Side-chain changes in a nanobody against a PepSY-like protein

The target was a putative beta-lactamase-inhibitor-like, PepSY-like domain-containing protein from Muribaculaceae. Its binding site spanned several strands and their adjoining loops, where small and nonpolar residues lay among lysines and acidic side chains. The binder was a nanobody of 123 residues. All structures were computed, and every statement about binding rests on a prediction for the interface rather than on a measurement.

Target sequence: MKKFLTLFVIGIVAAMTWSCSDDDDKDRPLDYESLPAVSKAFVETYFPGDKPVKVTREGSNSRTEYDVTLASGFSVEFDAEGEWTDVDGPMNIAITNDGFIPQPIRDYVAANYTDAGINEISRDRRGYEVELTNQIELQFDQNGNFVRVDN

Starting nanobody sequence: EVQLLESGGGEVQPGGSLRLSCAASGFTFSDAIMSWYRQAPGKQREWVSVILESGTTGYAESVKGRFTISRDNAKNTLYLQMSSLRAEDTAVYYCVRVEVDVDSDDIDAHFYWGQGTLVTVKP

Predicted complex (target, then binder):
């Protein structure tokens, strides 16, 4: 799956328009306040002071339910229960407030990749996928134990 | 061509103040999301502050209450007023334009970086 390259809507508040509801498989604009409470808490805890600039609800063909794009250039995806599934930083920018990342993953990267940080992380029921700021991709199991370097 | 030129870096004592400027050209400045990033020696680049086209501002926790981002759309200039400076604020500071595409399902932003200006807070 290619990395998402996107150019965004400018303005946190003004771009939430509800122009049509008859296209069920397209992403739809959503007000930030309409996100699940757990999703908003995640953004406010780990990206304090940042500003949402695009919030969408995924179409019926998507595996994630909600997308948030922040003015810092970070983005977060959430499942239907509002739990984070994906955190992506801008190219070459590390996630700095990383308390949501399992400790074994943070420890492994710090020990083995001293000149890099975690640019993005995703999770599913099988484990975690991590991309570093030097573009190395790593896989970890559900417990945060290292599995392999991806090519 | 997008160009961002930072100035105003230098040496300062702890508790001191500096004002950074960023002269912008090659795009409609008043429509743009503008940001400051920094990179301390031996560290990754980190977000500092953002100002939206609307004038809404945001700040990283480490600088909130000490730094003020502002813009002058008539002069196409972004500013960062830094006060109560600490040793950990020593870094190269980068002016950034953040660009967004409304027509894509992709959620990534495109960044345009300035050259950086060095701020050194002496012990």
């Amino acid at each position: 799956m290619k990395k998402f390259l996107t150019l965004f809507v400018i303005g946190i508040v003004a771009a939430m328009t509800w122009s049509c509801s008859d296209d069920d498989d397209k992403d739809r604009p959503l007000d930030y306040e309409s996100l699940p409470a757990v999703s908003k808490a995640f953004v406010e805890t780990y990206f304090p002071g940042d500003k949402p600039v695009k919030v969408t609800r995924e179409g019926s063909n998507s595996r994630t339910e909600y997308d948030v794009t922040l003015a810092s250039g970070f983005s977060v995806e959430f499942d239907a229960e509002g739990e984070w599934t994906d955190v992506d930083g801008p190219m070459n920018i590390a996630i700095t407030n990383d308390g949501f990342i399992p400790q074994p993953i943070r420890d492994y990267v710090a020990a083995n990749y001293t000149d890099a940080g975690i640019n993005e992380i995703s999770r599913d029921r099988r484990g975690y996928e991590v991309e570093l700021t030097n573009q190395i991709e790593l896989q970890f199991d559900q417990n945060g134990n290292f599995v392999r370097v991806d090519n | 061509e997008v160009q961002l030129l930072e100035s105003g870096g230098g040496e300062v004592q702890p508790g001191g103040s500096l004002r950074l400027s960023c002269a912008a050209s090659g795009f409609t400045f008043s429509d743009a999301i503008m940001s400051w990033y920094r990179q301390a020696p031996g560290k990754q680049r980190e977000w500092v502050s953002v100002i939206l086209e609307s004038g809404t501002t945001g700040y990283a926790e480490s600088v909130k209450g000490r730094f003020t981002i502002s813009r002058d759309n008539a002069k196409n200039t972004l500013y960062l007023q830094m006060s109560s400076l600490r040793a950990e604020d020593t870094a190269v500071y980068y002016c950034v334009r953040v660009e967004v595409d409304v027509d894509s399902d992709d959620i990534d932003a495109h960044f345009y970086w300035g050259q950086g200006t060095l701020v050194t807070v002496k012990p």

Residues are numbered sequentially along each chain, not by an antibody convention. In the starting model, nanobody framework residues Y37, R45 and W113 gathered around target I93, while W47 lay against target G49, D50 and S72. Of the nanobody's binding loops, CDR2 met target K51, V53 and A71, and CDR3 reached target K54, D67, G73 and P90, among others. Each mutant was made from, and compared with, the best design so far, called the reference.

The first mutant was T56->F/V100->W. In the reference, T56 of CDR2 rested against target K51, and V100 of CDR3 had no lasting contact with the target. The predicted effect of the pair on binding was strongly detrimental. F56 still met K51, and W100 reached target V53, T69 and G73, but the nanobody shifted position. The bulky indole may have made its contacts by displacing the binder, although neither mutation was tested alone.

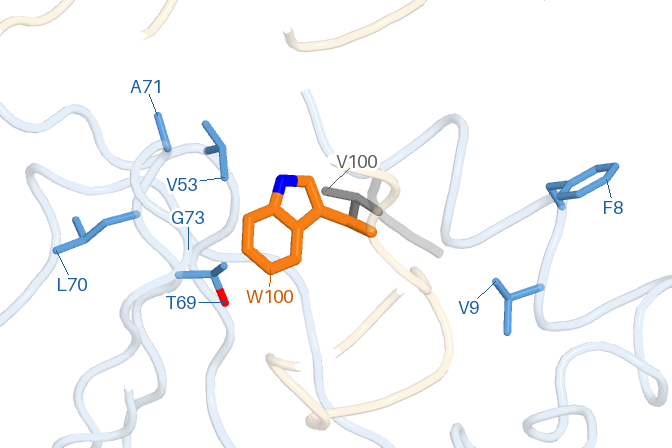
V100->W near target V53, T69 and G73, with the old side chain in gray, the new one in orange and target residues in blue. These views use one predicted model apiece and draw its polar contacts as dashes; only those that persist from model to model count as bonds in the text.

V100->L/F111->D changed the same valine together with CDR3 residue F111, whose ring lay on target G73 and P90. With these mutations in place, the target was predicted to be engaged far worse than by the reference. L100 touched target V53, D111 found no stable partner, and the binder moved, its I107 leaving target D67 for T69 and G73. A carboxylate was probably a poor substitute on the nonpolar surface of P90, but enlarging position 100 may also have contributed.

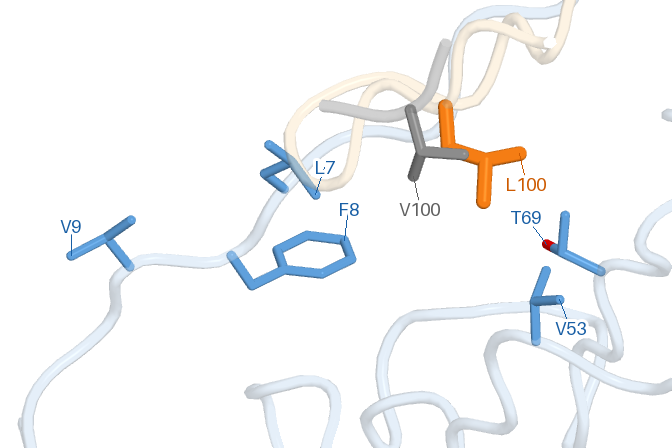
V100->L with target V53, T69 and L7 to V9.

V102->L lengthened a CDR3 side chain that had made no consistent contact with the target. In this mutant, predicted binding was enhanced. L102 lay against target K54. Lysine carries a stretch of hydrocarbon beneath its charged tip, and the extra reach of leucine probably allowed it to use that surface. The mutant became the reference.

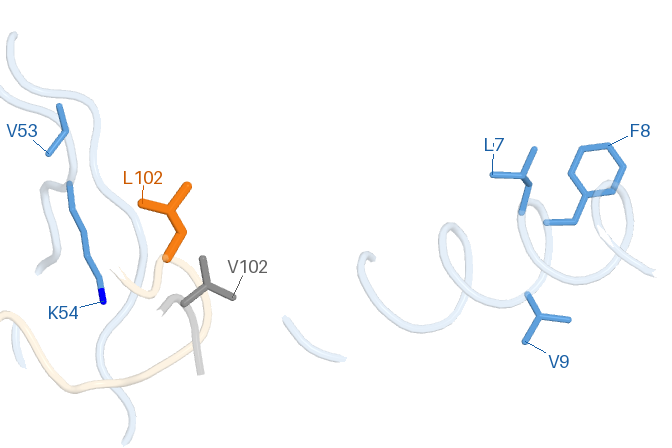
V102->L with target V53, K54 and L7 to V9.

T56->D/D108->K altered the charge of two loops. Binder T56 had touched target K51, while D108 in CDR3 had sat close to the like charge of target D88. The pair strengthened predicted binding to the target. D56 formed a salt bridge with K51, and K108 formed one with target E120. Better charge matching was the likely reason, though this comparison could not divide the credit. Both mutations joined L102 in the new reference.

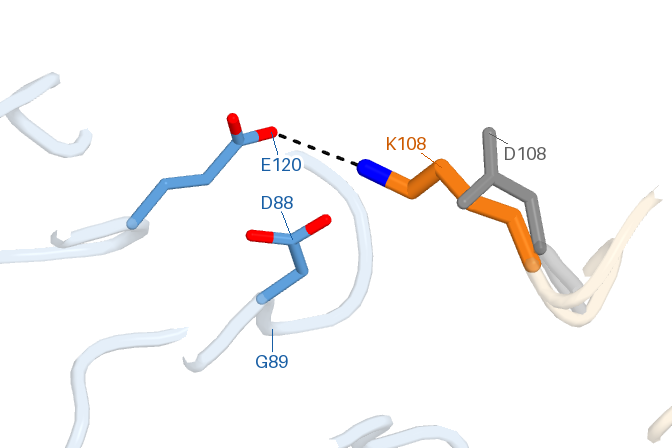
D108->K with target D88, G89 and E120.

In G58->Y/F111->V, the original CDR2 glycine had only grazed target G49 and K51, and the phenylalanine had covered target S72, G73 and P90. The variant was predicted to bind the target about as well as the reference. Y58 leaned on K51 and V111 kept only P90. The binder also lost the D56 salt bridge, the backbone hydrogen bond from Y59 to target G49, and the packing of Y37 against target I93. Gains and losses may have cancelled, and the reference was retained.

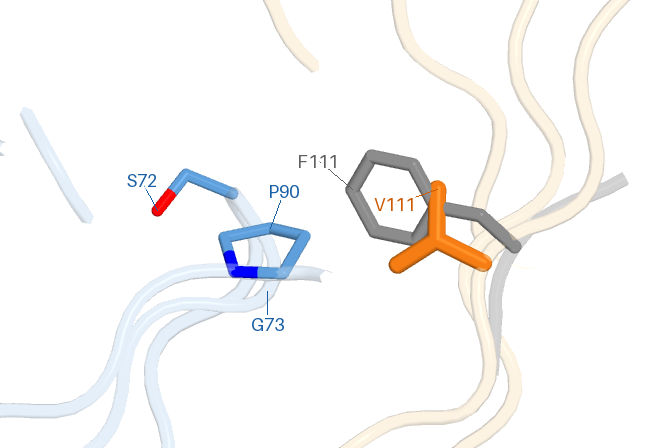
F111->V with target S72, G73 and P90.

S104->Q/D106->W replaced two small polar CDR3 residues, each joined to target K54 by a backbone hydrogen bond. The computed verdict on the pair was reduced binding. Q104 only brushed K54, and W106 made no persistent contact. Neighboring I107 lost its contacts with target D67 and S75 and its backbone hydrogen bond to target T69. Backbone bonds depend on the shape of a loop, and one or both larger side chains probably disturbed that shape.

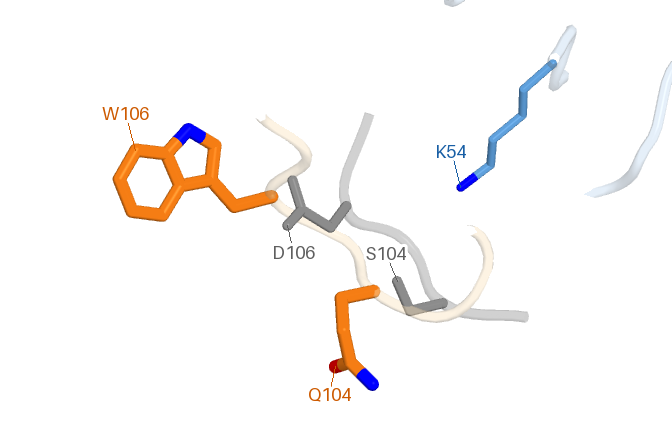
S104->Q and D106->W with target K54.

A109->P placed a ring in CDR3 where alanine had made slight contact with target G73. Its effect on modelled binding was neutral. P109 settled against target T69 and G73, and binder V100 gained target V53. In exchange, binder D106 and I107 lost their backbone hydrogen bonds, and I107 left target D67. Proline restricts the backbone, and here it seemed to trade hydrogen bonds for packing. It was not carried forward.

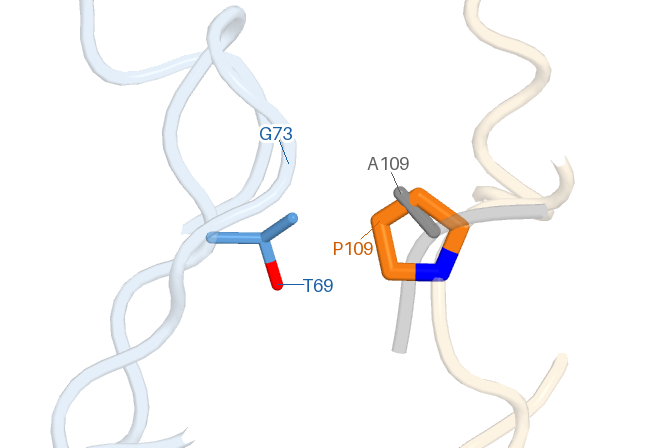
A109->P with target T69 and G73.

V98->Y enlarged a residue near the start of CDR3 that had just reached target A71. With tyrosine in place, the target was expected to be engaged worse than by the reference. Y98 made fuller contact with A71, but the binder shifted. Its K108 gained a hydrogen bond to the backbone of target G89, while its V100, D101 and S104 lost interactions with target K54. Accommodating the ring apparently cost more along the loop than it returned locally.

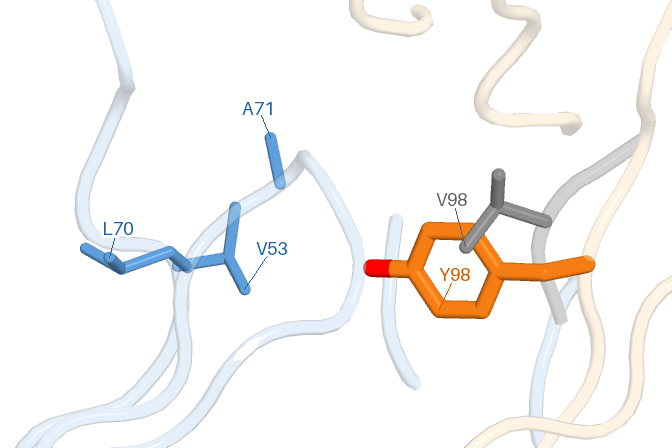
V98->Y with target V53, L70 and A71, the old binder laid onto the new pose.

V98->A instead trimmed the valine that had skirted target A71. Predicted binding of this mutant was diminished. A98 had no regular contact with the target, and the binder again shifted, with K108 bonding to the backbone of target G89. Binder V100 lost target K54 and T69, and D106 lost its backbone bond to K54. Since a larger and a smaller residue both moved the binder, valine probably helped to position CDR3.

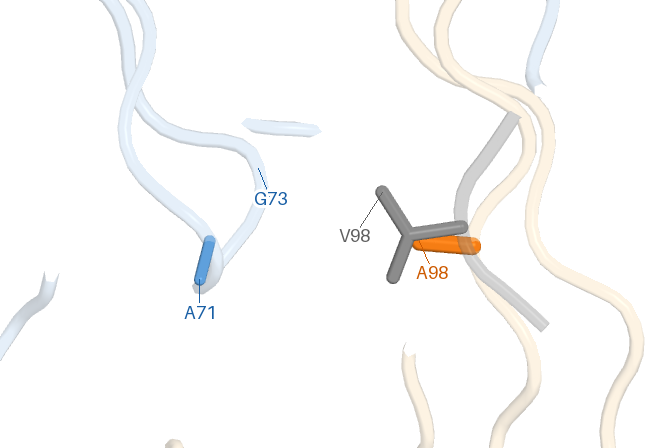
V98->A with target A71 and G73.

F111->L exchanged the aromatic ring over target S72, G73 and P90 for a branched aliphatic group. The mutation strengthened computed binding to the target. L111 retained only P90, while I33 in the binder's CDR1 gained contact with target A71. Leucine may have preserved the useful nonpolar contact while letting the nanobody seat more comfortably, although its own contacts did not explain the gain. This mutant became the reference.

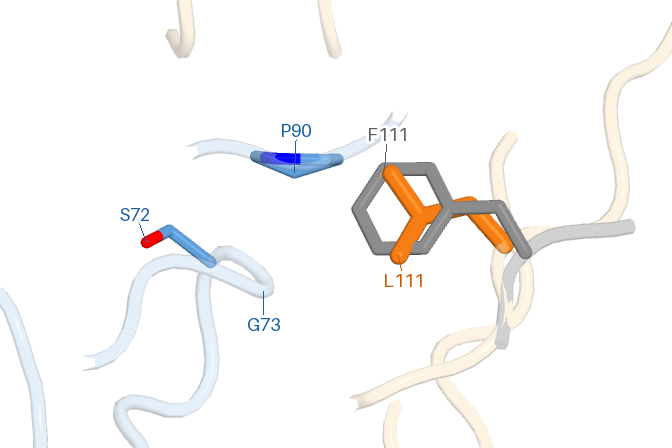
F111->L with target S72, G73 and P90.

L52->R introduced a charge in CDR2, where leucine had lain against target K51 and V53. The variant was predicted to bind the target worse. R52 kept V53 and donated a hydrogen bond to the backbone of target P52, but it no longer rested on K51, and binder I33 lost target A71. The new bond probably did not repay the cost of placing a positive group beside a lysine and a nonpolar patch.

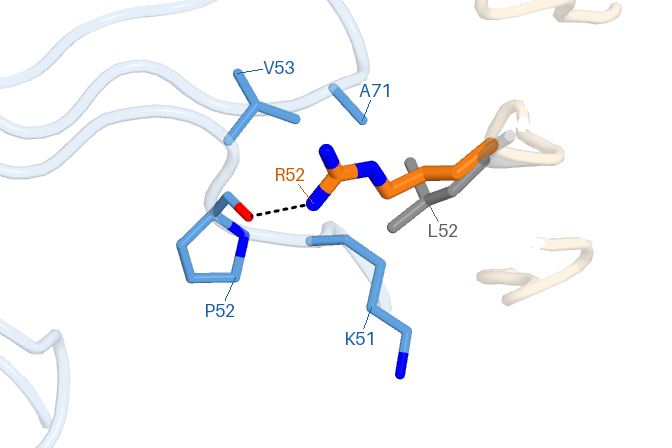
L52->R with target K51, P52, V53 and A71.

V98->P replaced a valine that, in the current reference, lightly touched target A71, S72 and G73. The verdict of the prediction was reduced binding. P98 remained at the edge of A71 and S72, the binder shifted, and its K108 met target M91. Proline is close to valine in size but constrains the backbone and lacks an amide hydrogen. Like tyrosine and alanine, it may have changed how CDR3 was presented.

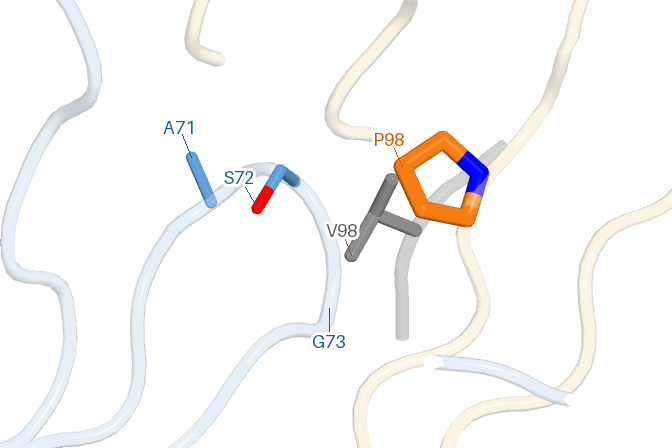
V98->P with target A71, S72 and G73.

I33->V/Y59->F made two small truncations. Binder I33 had bridged target V53 and A71, and Y59 had made glancing contact with target P48 and G49. The predicted effect on binding was neutral. V33 kept only A71, and the backbone of F59 hydrogen bonded to that of G49. Elsewhere in the binder, V98 gained A71, L52 lost V53, and T57 lost its backbone bond to target K51. These small exchanges appeared to balance, and the reference stood.

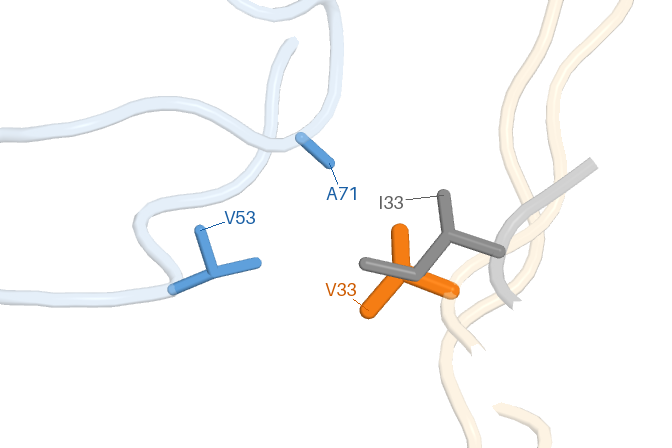
I33->V with target V53 and A71.

I33->F put an aromatic ring in place of the isoleucine that spanned target V53 and A71. With this mutation, the modelled nanobody engaged the target about as well as the reference did. F33 touched only V53, while binder V98 closed onto A71. Position 33 thus seemed to accept nonpolar residues of several sizes, perhaps because nearby residues shared the same patch. Isoleucine was retained.

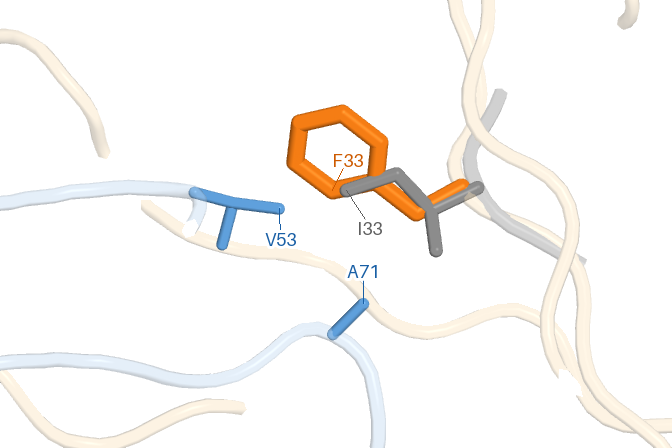
I33->F with target V53 and A71.

I107->L moved the branch point of a CDR3 side chain that had lain across target D67, S75 and E77. Predicted binding was preserved in this mutant. L107 lost S75 but kept D67, E77 and the backbone hydrogen bond to target T69. The two isomers probably filled this space similarly, and the reference was unchanged.

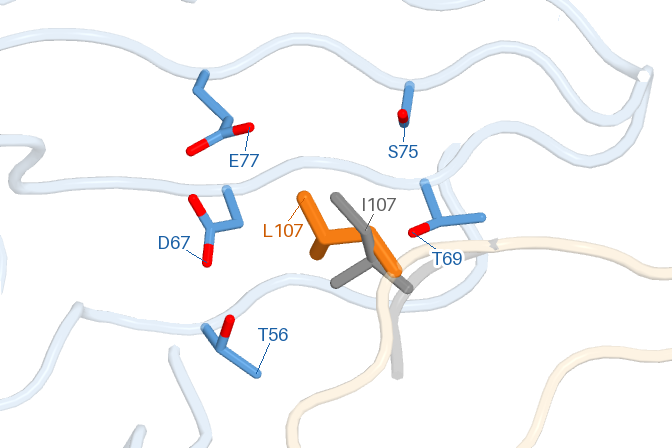
I107->L with target T56, D67, T69, S75 and E77.

K108->D/A109->P combined the original aspartate with the proline tried earlier. In the current reference, K108 rested against target D88 and A109 against target G73. The pair left predicted binding essentially unchanged and was not adopted. D108 had no lasting partner, while P109 kept G73. Because proline alone had been neutral in an earlier reference, the lysine appeared dispensable. This hinted that D56 had supplied the gain from T56->D/D108->K, although D56 was never introduced alone and its salt bridge had disappeared in another neutral mutant.

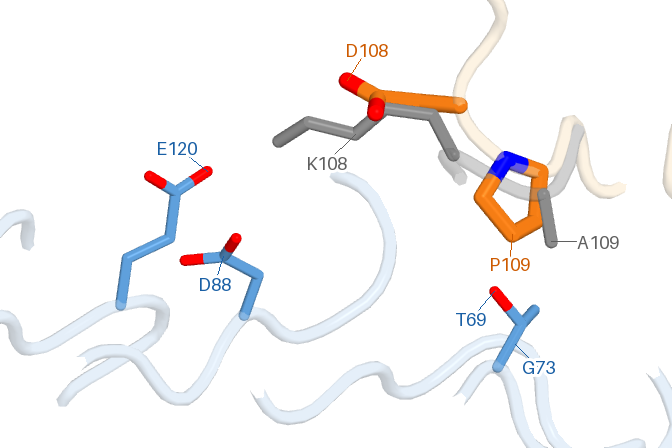
K108->D and A109->P with target T69, G73, D88 and E120.

The best design was therefore T56->D/V102->L/D108->K/F111->L. It was predicted to bind far better than the starting nanobody, and its interface was modelled with confidence.

Final nanobody sequence: EVQLLESGGGEVQPGGSLRLSCAASGFTFSDAIMSWYRQAPGKQREWVSVILESGDTGYAESVKGRFTISRDNAKNTLYLQMSSLRAEDTAVYYCVRVEVDLDSDDIKAHLYWGQGTLVTVKP

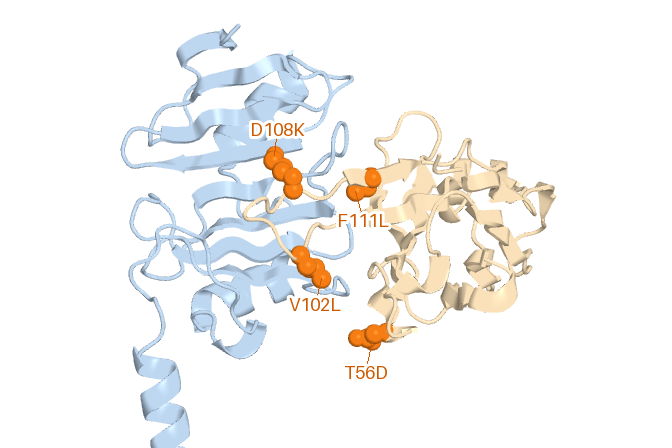
The whole final complex, with the target in pale blue, the binder in pale orange and the side chains that differ from the start as orange spheres.

The predictions favored a binder that brought medium-sized aliphatic side chains to this target: leucine at 102 against target K54, at 111 against target P90, and at 52 against target K51 and V53. They also favored aspartate at 56, facing K51, together with lysine at 108, though the lysine seemed less important. Binder positions 33 and 107 tolerated the nonpolar alternatives tried, and 109 tolerated proline. The framework contacts of Y37, R45, W47 and W113 remained part of the interface but were never varied.

The predictions also favored preserving the shape of CDR3, with valine at 98 and the small polar S104 and D106 holding their backbone bonds to target K54. They argued against arginine at 52 and, on the evidence of double mutants only, against larger residues at 100, 104 and 106, an aromatic ring at 56 and an acid at 111. Mutants that shifted the whole nanobody were consistently predicted to bind worse, even when they brought new contacts.